Biochemist: The target is a DUF1273 domain-containing protein from Clostridia, and the binder is an antibody Fv.

Target sequence: MPRESTACFTGHRPEKLPWGYNEADMRCFVLKAELSKMILQAYGCGYTHFIAGGALGADMYAAEAVLELKRTHTDITLELALPFPTFNMNLRGELRERFDTIVLRADKATVCAESYTPYAYMRRNAYMVDSSELLIAIYDHRPGGTKNTVEYARKKGRGIWLLHP

Starting design: VH: EVQLVESGGGLVQPGGSLRLSCAASGFSSILYITHWVRQAPGKGLEWVASINALGTRTSYADSVKGRFTISADTSKNTAYLQMNSLRAEDTAVYYCARSYDYTIPGRGSFTGFRYWGQGTLVTVSS VL: DIQMTQSPSSLSASVGDRVTITCRASQSIGNDLAWYQQKPGKAPKLLIYSASNLQSGVPSRFSGSRSGTDFTLTISSLQPEDFATYYCQQFSRRRLLSTFGQGTKVEIK

Co-folded model of the target and the binder:
Amino acid sequence: MPRESTACFTGHRPEKLPWGYNEADMRCFVLKAELSKMILQAYGCGYTHFIAGGALGADMYAAEAVLELKRTHTDITLELALPFPTFNMNLRGELRERFDTIVLRADKATVCAESYTPYAYMRRNAYMVDSSELLIAIYDHRPGGTKNTVEYARKKGRGIWLLHP
Amino acid sequence: EVQLVESGGGLVQPGGSLRLSCAASGFSSILYITHWVRQAPGKGLEWVASINALGTRTSYADSVKGRFTISADTSKNTAYLQMNSLRAEDTAVYYCARSYDYTIPGRGSFTGFRYWGQGTLVTVSS
Amino acid sequence: DIQMTQSPSSLSASVGDRVTITCRASQSIGNDLAWYQQKPGKAPKLLIYSASNLQSGVPSRFSGSRSGTDFTLTISSLQPEDFATYYCQQFSRRRLLSTFGQGTKVEIK
Repeated sequence: MPRESTACFTGHRPEKLPWGYNEADMRCFVLKAELSKMILQAYGCGYTHFIAGGALGADMYAAEAVLELKRTHTDITLELALPFPTFNMNLRGELRERFDTIVLRADKATVCAESYTPYAYMRRNAYMVDSSELLIAIYDHRPGGTKNTVEYARKKGRGIWLLHP
Repeated sequence: EVQLVESGGGLVQPGGSLRLSCAASGFSSILYITHWVRQAPGKGLEWVASINALGTRTSYADSVKGRFTISADTSKNTAYLQMNSLRAEDTAVYYCARSYDYTIPGRGSFTGFRYWGQGTLVTVSS
Repeated sequence: DIQMTQSPSSLSASVGDRVTITCRASQSIGNDLAWYQQKPGKAPKLLIYSASNLQSGVPSRFSGSRSGTDFTLTISSLQPEDFATYYCQQFSRRRLLSTFGQGTKVEIK
């Protein structure tokens, strides 16, 4: 897919979100609604390919929002960018089923290292930004991987759209 | 490490049916494709069928379409080959194999069947 | 349908010889080609994936290359344990369709 029509996501894991793992919280519902609107706005700007990570929290919210919009916008595609092949295979129960469902419905999976390494997550984040013209970030300026990805996108001259959790 | 074990082979009359199983262990990614490859006595390798881990995509060689059905049970990490209307030319060792179902930046897709079972013999004879 | 034409069907060579096996695809397949070694009574073993990438644990005397739709497996210095049958294979992950070449039997003089 051309970089010029590709957007990617970054954002916090549940530990850094105000509602944690409680997705029944109204704040989570509001965030997901705002995320869907932002994805639709990006689609209106010509973005048709979306790259999401598979982590719990923002990554899964984004992947699921893209999959929902695909139902009515058949030229939308979802790519999962995973750091290594066994990523999330330690998940159990409903969380594992949720991840597996996202994988099933995605159009493509890209794995950025052949096995776990200390740098696999940074490679995955760099791959997403390098492949995209727009980064949509669920971000509150705290230190961590999300901040590092936003700063990398800025250095690369990518568009950055922020969503405060 | 990943191991694949085939079972269900045996002697069957023409027109009969058999169901082969491929049980996997040691592999924890769902990003794989399971394949059946057969080899008749003294002959080369012939690809038979493929299925992704979740069972949503399947494919068959022309020589077996309409007679063979591949399926998967992700909870048991097992794939199956249901063989109906068997013919003498279906006599072969049947291997299961696995490849990865993802791409790597700069390399494209893995194209190789990295893991193979030991094979199970199917003999179709009166 | 993609056909894979492999040549030669057999060859004899001495230990230390450079051995070359070729495989031609009937249409463009990019780098979607693998090479396998099979010894009698054993399952095939992956040698080369994506046309030119050496599989882990395979000796460096094996190499693969591509020119258009022509693919080559080279054994730079044949060893006694390399006596086997070799197969090329195309596999389209998009279509889940695969074809093996007919095989090349390598015999040691």

Where do they meet?

Structural biologist: The site spans a helix bearing Val103 and Leu104, a strand around Ala109 to Val111, and loops containing Pro85 and Glu114. CDR-H1 and CDR-H2 cover the helix, while CDR-H3 pairs with the strand. Binder residues are marked VH or VL, unmarked ones are the target's, and numbering is sequential along each chain. All structures and effects on binding here are computed, not measured.

Biochemist: The first trial puts glutamine in place of VH Ser28 and lysine in place of VH Leu54. What happens?

Structural biologist: It comes out far ahead in the prediction and becomes the running best. In CDR-H1, serine only grazed the target, whereas the longer glutamine hydrogen-bonds to Arg96 and the backbone of Pro85 and Phe87, and rests against Met89. VH Ser29 gives up its Pro85 bond. In CDR-H2, lysine keeps the Leu104 packing and adds bonds to the backbone of Leu104 and Ala106. Either substitution could supply the gain.

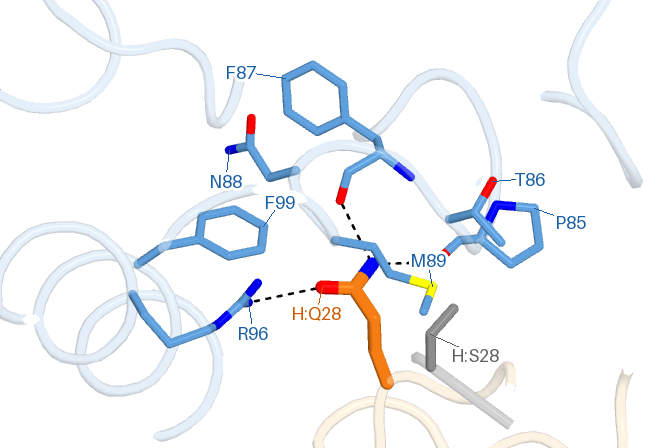
Glutamine (orange) in place of VH Ser28 (gray), with target residues in blue, including Pro85, Phe87, Met89 and Arg96. The close-ups each come from a single predicted structure, whose polar contacts are dashed; the text goes by what most predictions agree on, which may be fewer bonds.

Biochemist: What about glutamate in place of VH Ile30 and proline in place of VH Thr103?

Structural biologist: That is a far poorer predicted binder, with no reliable pose. Isoleucine sat against Phe99, Asp100, Val103 and Leu104, a patch probably unsuited to negative charge. Threonine paired with the backbone of Ala109 and Val111, and proline lacks the amide hydrogen such pairing uses.

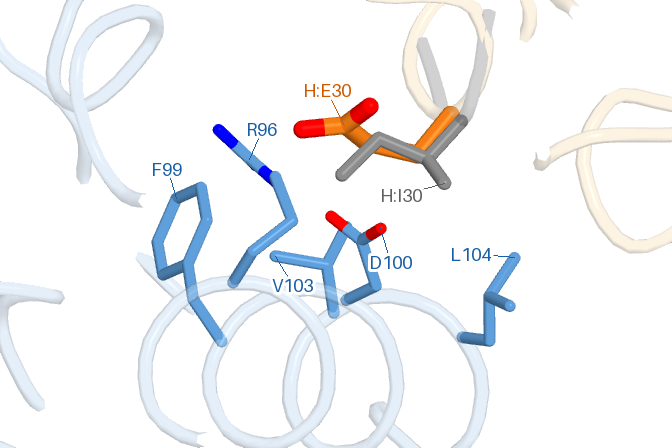
Glutamate in place of VH Ile30, overlaid on the earlier pose beside target Phe99, Asp100 and Val103.

Biochemist: And proline in place of VH Gly26, with glycine in place of VH Arg107?

Structural biologist: It underperforms badly in silico. CDR-H3 loses arginine's salt bridge to Glu114. Proline makes no lasting contact and may distort CDR-H1, where VH Gln28 loses both bonds to the target backbone.

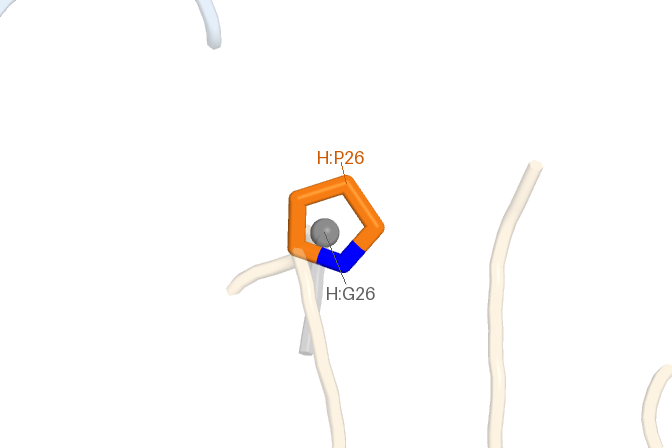
Proline in place of VH Gly26, with the old binder overlaid on the new pose and no target residue nearby.

Biochemist: Tyrosine in place of VH Phe27 and valine in place of VH Lys54?

Structural biologist: Binding is much less likely, by the model. Valine still touches Leu104 but cannot make lysine's hydrogen bonds. Tyrosine loses a faint Met89 contact, and neighboring VH Gln28 loses its hydrogen bonds.

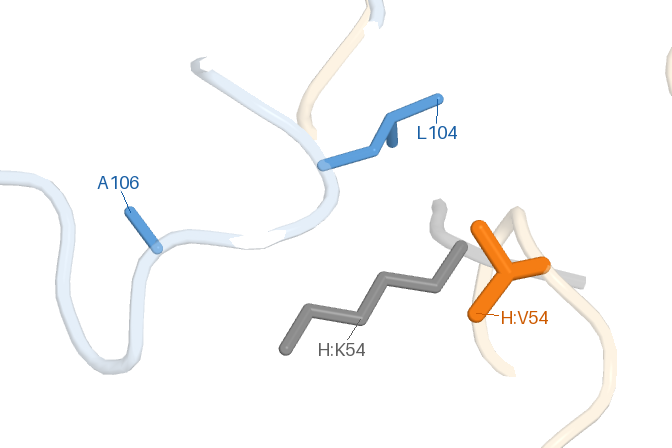
Valine in place of VH Lys54, near target Leu104 and Ala106.

Biochemist: How does tyrosine in place of VH Ile30 fare, with isoleucine in place of VH Tyr102?

Structural biologist: It falls far behind in the prediction, without a dependable pose. Tyrosine may be too bulky against the helix, while isoleucine may not replace the CDR-H3 ring that lay on Ala109 and Val111.

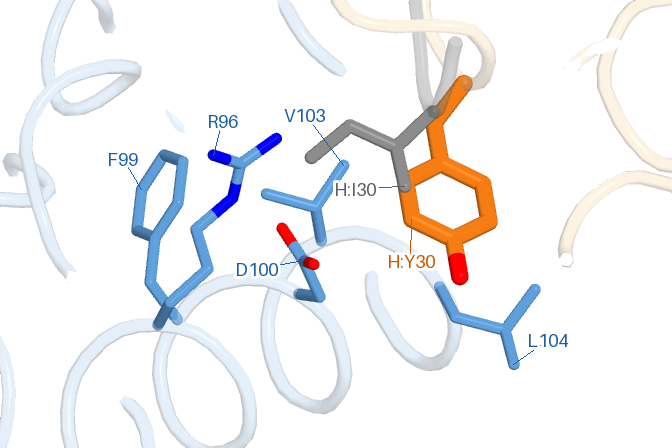
Tyrosine in place of VH Ile30, near target Phe99, Val103 and Leu104.

Biochemist: Threonine in place of VH Gln28 and isoleucine in place of VH Arg107?

Structural biologist: The pair is computed to be strongly unfavorable. Threonine only skims the surface where glutamine made hydrogen bonds, and uncharged isoleucine forfeits the Glu114 salt bridge. A new bond from VL Tyr49 to Glu114 apparently cannot compensate.

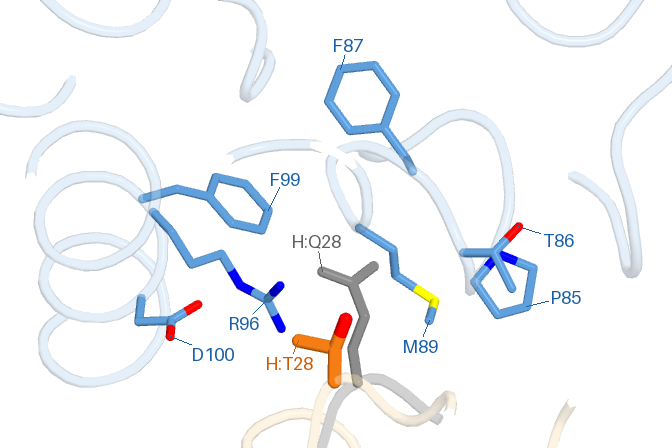
Threonine in place of VH Gln28, near target Pro85, Met89 and Arg96.

Biochemist: What of tryptophan in place of VH Phe27 and aspartate in place of VH Tyr102?

Structural biologist: Predicted binding is much poorer, and the pose is uncertain. Aspartate probably suits the nonpolar Ala109 and Val111 less than tyrosine does. Tryptophan might also crowd CDR-H1, where phenylalanine only brushed Met89.

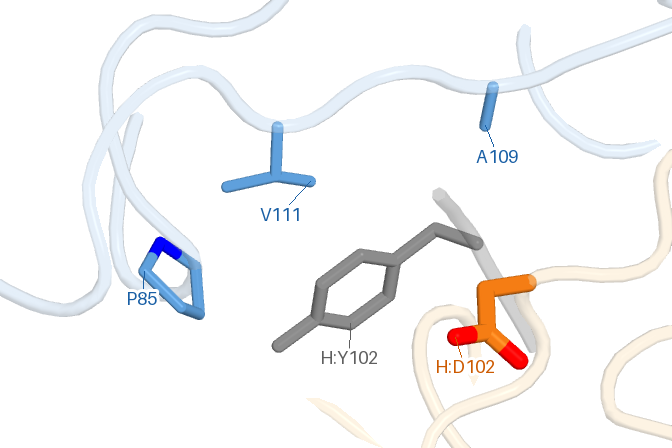
Aspartate in place of VH Tyr102, overlaid on the earlier pose beside target Pro85, Ala109 and Val111.

Biochemist: Valine in place of VH Ile104 and glycine in place of VL Arg93?

Structural biologist: This outperforms the running best in silico, so both substitutions carry forward. Isoleucine grazed Val111 and Glu114; valine grazes only Val111, and VH Arg107 now packs against Glu114. The CDR-L3 position has no stable contact before or after. These small shifts do not clearly explain the gain.

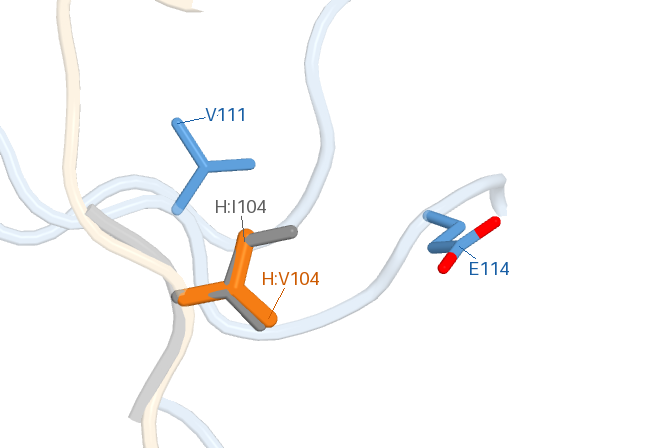
Valine in place of VH Ile104, near target Val111 and Glu114.

Biochemist: And leucine in place of VH Ile30, with aspartate in place of VH Pro105?

Structural biologist: The model makes that far less likely to bind. Leucine loses Phe99 and Leu104, and proline's packing against Thr110, Cys112 and Tyr127 disappears. Aspartate gains a backbone bond with Val111 and a salt bridge to Arg123, while VH Gln28 trades its usual bonds for one to Asp100. The new polar contacts seem a poor exchange.

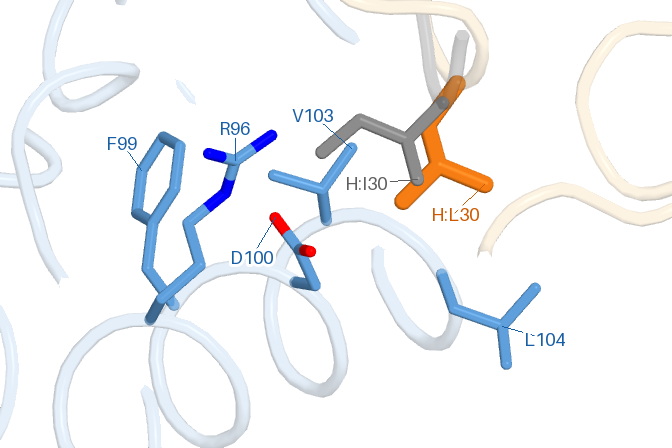
Leucine in place of VH Ile30, near target Phe99, Asp100, Val103 and Leu104.

Biochemist: Serine in place of VH Gly26 and tyrosine in place of VH Phe27?

Structural biologist: The prediction puts it far behind. Both positions lose only slight contact with Met89, but VH Gln28 loses its bonds to Pro85, Phe87 and Arg96. These neighbors may matter by positioning the glutamine.

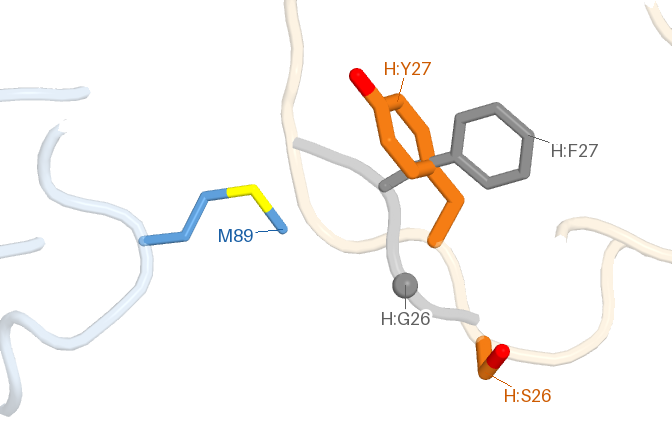
Serine in place of VH Gly26 and tyrosine in place of VH Phe27, with target Met89.

Biochemist: What about leucine in place of VH Phe27 and aspartate in place of VH Tyr100?

Structural biologist: It is a better predicted binder and becomes the running best. Leucine brushes Met89 as phenylalanine did. Aspartate puts a like charge near Glu114, which tyrosine scarcely touched, and that alone should repel. However, VH Arg114 gains a salt bridge to target Glu114, and VH Tyr102 reaches Pro85, so the benefit may be indirect.

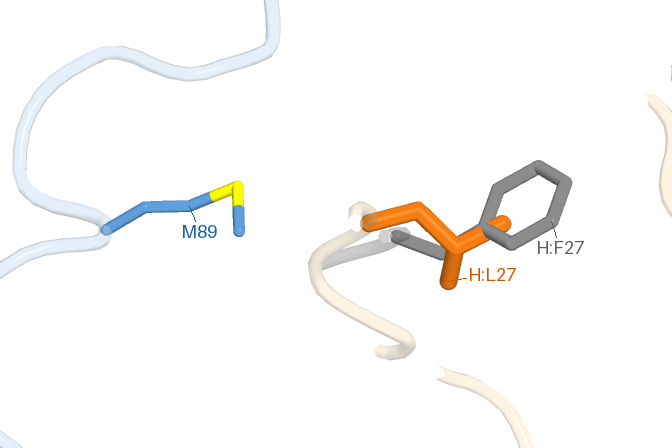
Leucine in place of VH Phe27, near target Met89.

Biochemist: Then phenylalanine in place of VH Leu27 and threonine in place of VH Gln28?

Structural biologist: That underperforms by a wide margin in silico. Phenylalanine keeps the light Met89 contact. Threonine bonds to the Pro85 backbone but misses Phe87, Met89 and Arg96, presumably lacking glutamine's reach.

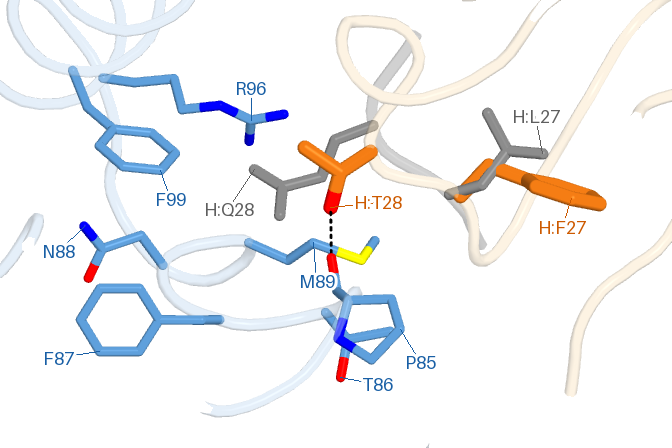
Phenylalanine in place of VH Leu27 and threonine in place of VH Gln28, near target Pro85, Phe87 and Met89.

Biochemist: Valine in place of VH Ile30 and tryptophan in place of VH Leu31?

Structural biologist: Together they are computed to be very unfavorable. The smaller valine loses Phe99. Tryptophan keeps Leu82 but exchanges Pro85 for Phe99 and Val103. VH Gln28 loses its hydrogen bonds, perhaps because the large ring displaces the loop.

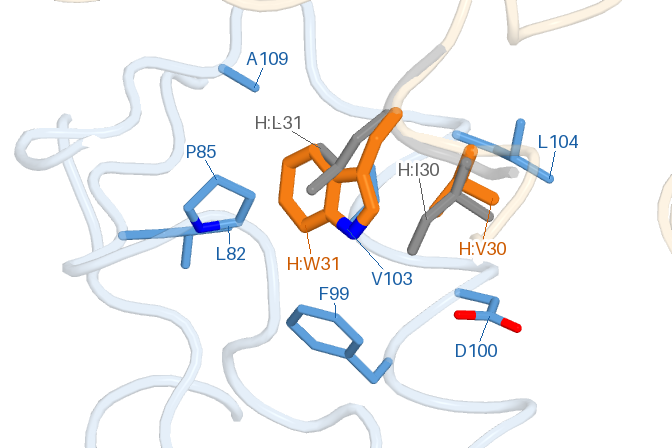
Valine in place of VH Ile30 and tryptophan in place of VH Leu31, near target Leu82, Phe99 and Val103.

Biochemist: How about threonine in place of VH Gln28 and leucine in place of VH Lys54?

Structural biologist: It is a much poorer predicted binder. Threonine merely skims Thr86 and Met89. Leucine lies against target Asp100 and Leu104 but cannot make lysine's bond to Ala106. VH Ile30 also loses Phe99, and VH Leu31 shifts from Leu82 and Pro85 to Ala109.

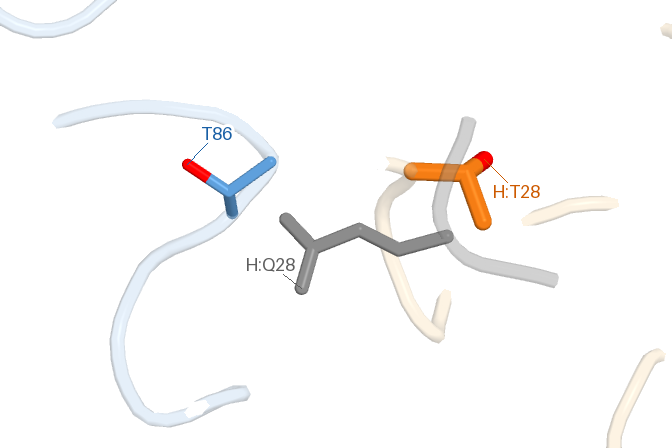
Threonine in place of VH Gln28 near target Thr86, with the old binder overlaid on the new pose.

Biochemist: Phenylalanine in place of VH Leu31 and valine in place of VH Tyr32?

Structural biologist: This trial comes out far behind in the prediction. Phenylalanine keeps Leu82 and adds Val103 and Ala109, but both positions let go of Pro85. VH Ser29 takes over the bond to that residue while VH Gln28 loses its hold on the loop, suggesting that CDR-H1 shifts.

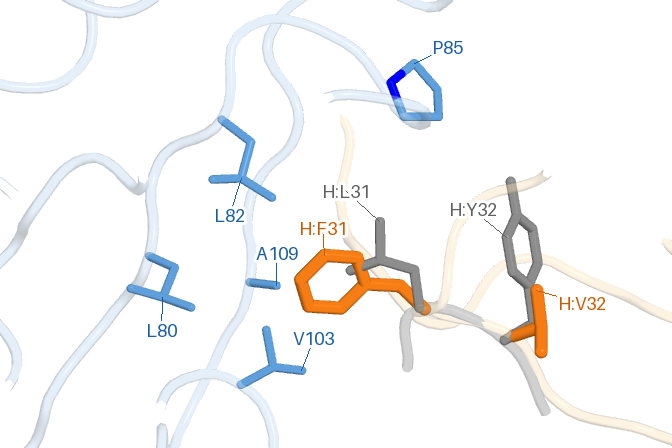
Phenylalanine in place of VH Leu31 and valine in place of VH Tyr32, near target Leu82, Pro85 and Val103.

Biochemist: And leucine in place of VH Lys54, with threonine in place of VH Pro105?

Structural biologist: By the model, it is far less likely to bind, and no trustworthy pose emerges. Leucine cannot donate lysine's bond to Ala106, and threonine may fit Thr110, Cys112 and Tyr127 less well than proline's rigid ring.

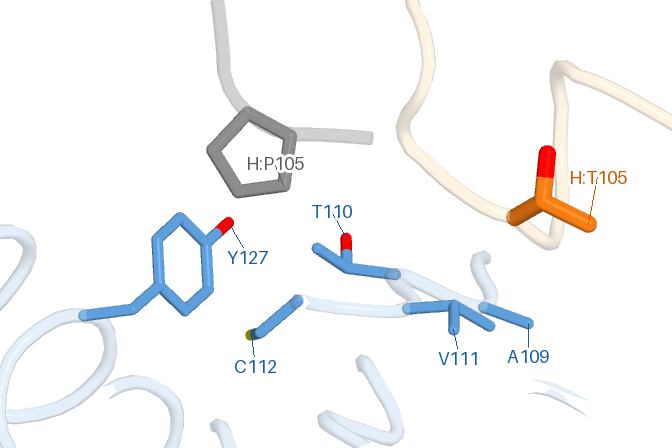
Threonine in place of VH Pro105, overlaid on the earlier pose beside target Thr110, Cys112 and Tyr127.

Biochemist: Which design is best overall?

Structural biologist: The one carrying VH Leu27, VH Gln28, VH Lys54, VH Asp100, VH Val104 and VL Gly93. It is a far better predicted binder than the start, with a confidently modelled interface.

Its sequence: VH: EVQLVESGGGLVQPGGSLRLSCAASGLQSILYITHWVRQAPGKGLEWVASINAKGTRTSYADSVKGRFTISADTSKNTAYLQMNSLRAEDTAVYYCARSDDYTVPGRGSFTGFRYWGQGTLVTVSS VL: DIQMTQSPSSLSASVGDRVTITCRASQSIGNDLAWYQQKPGKAPKLLIYSASNLQSGVPSRFSGSRSGTDFTLTISSLQPEDFATYYCQQFSGRRLLSTFGQGTKVEIK

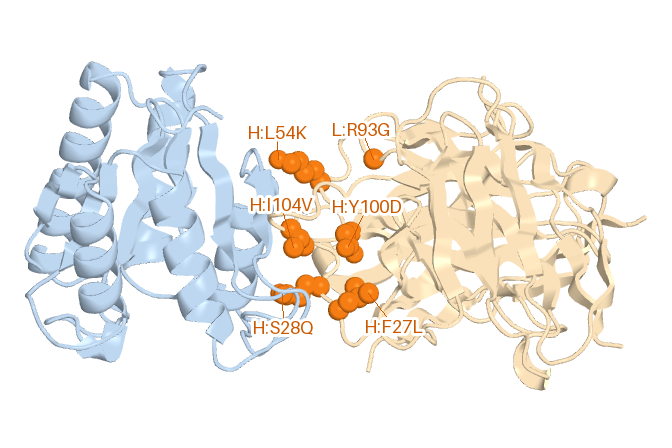
The final complex, with the target pale blue, the binder pale orange and side chains that differ from the start as orange spheres.

Biochemist: So what does this target want from a binder?

Structural biologist: The predictions favor long polar side chains that reach its backbone: VH Gln28 at Pro85 and Phe87, and VH Lys54 at Ala106. They favor medium-sized aliphatic residues between these, with VH Ile30 on the helix and VH Leu31 on Leu82 and Pro85. Along the strand, the preferred design has aromatic VH Tyr102, backbone pairing through VH Thr103 and compact VH Pro105, while VH Arg107 and VH Arg114 offer positive charge to Glu114.

Substitutions come in pairs, so individual effects remain inferences. Still, the predictions argue against shortening VH Gln28 or dislodging it through its neighbors, putting aromatic bulk at VH Ile30 or VH Leu31, making VH Lys54 or VH Arg107 nonpolar, and placing acidic side chains on the nonpolar patches.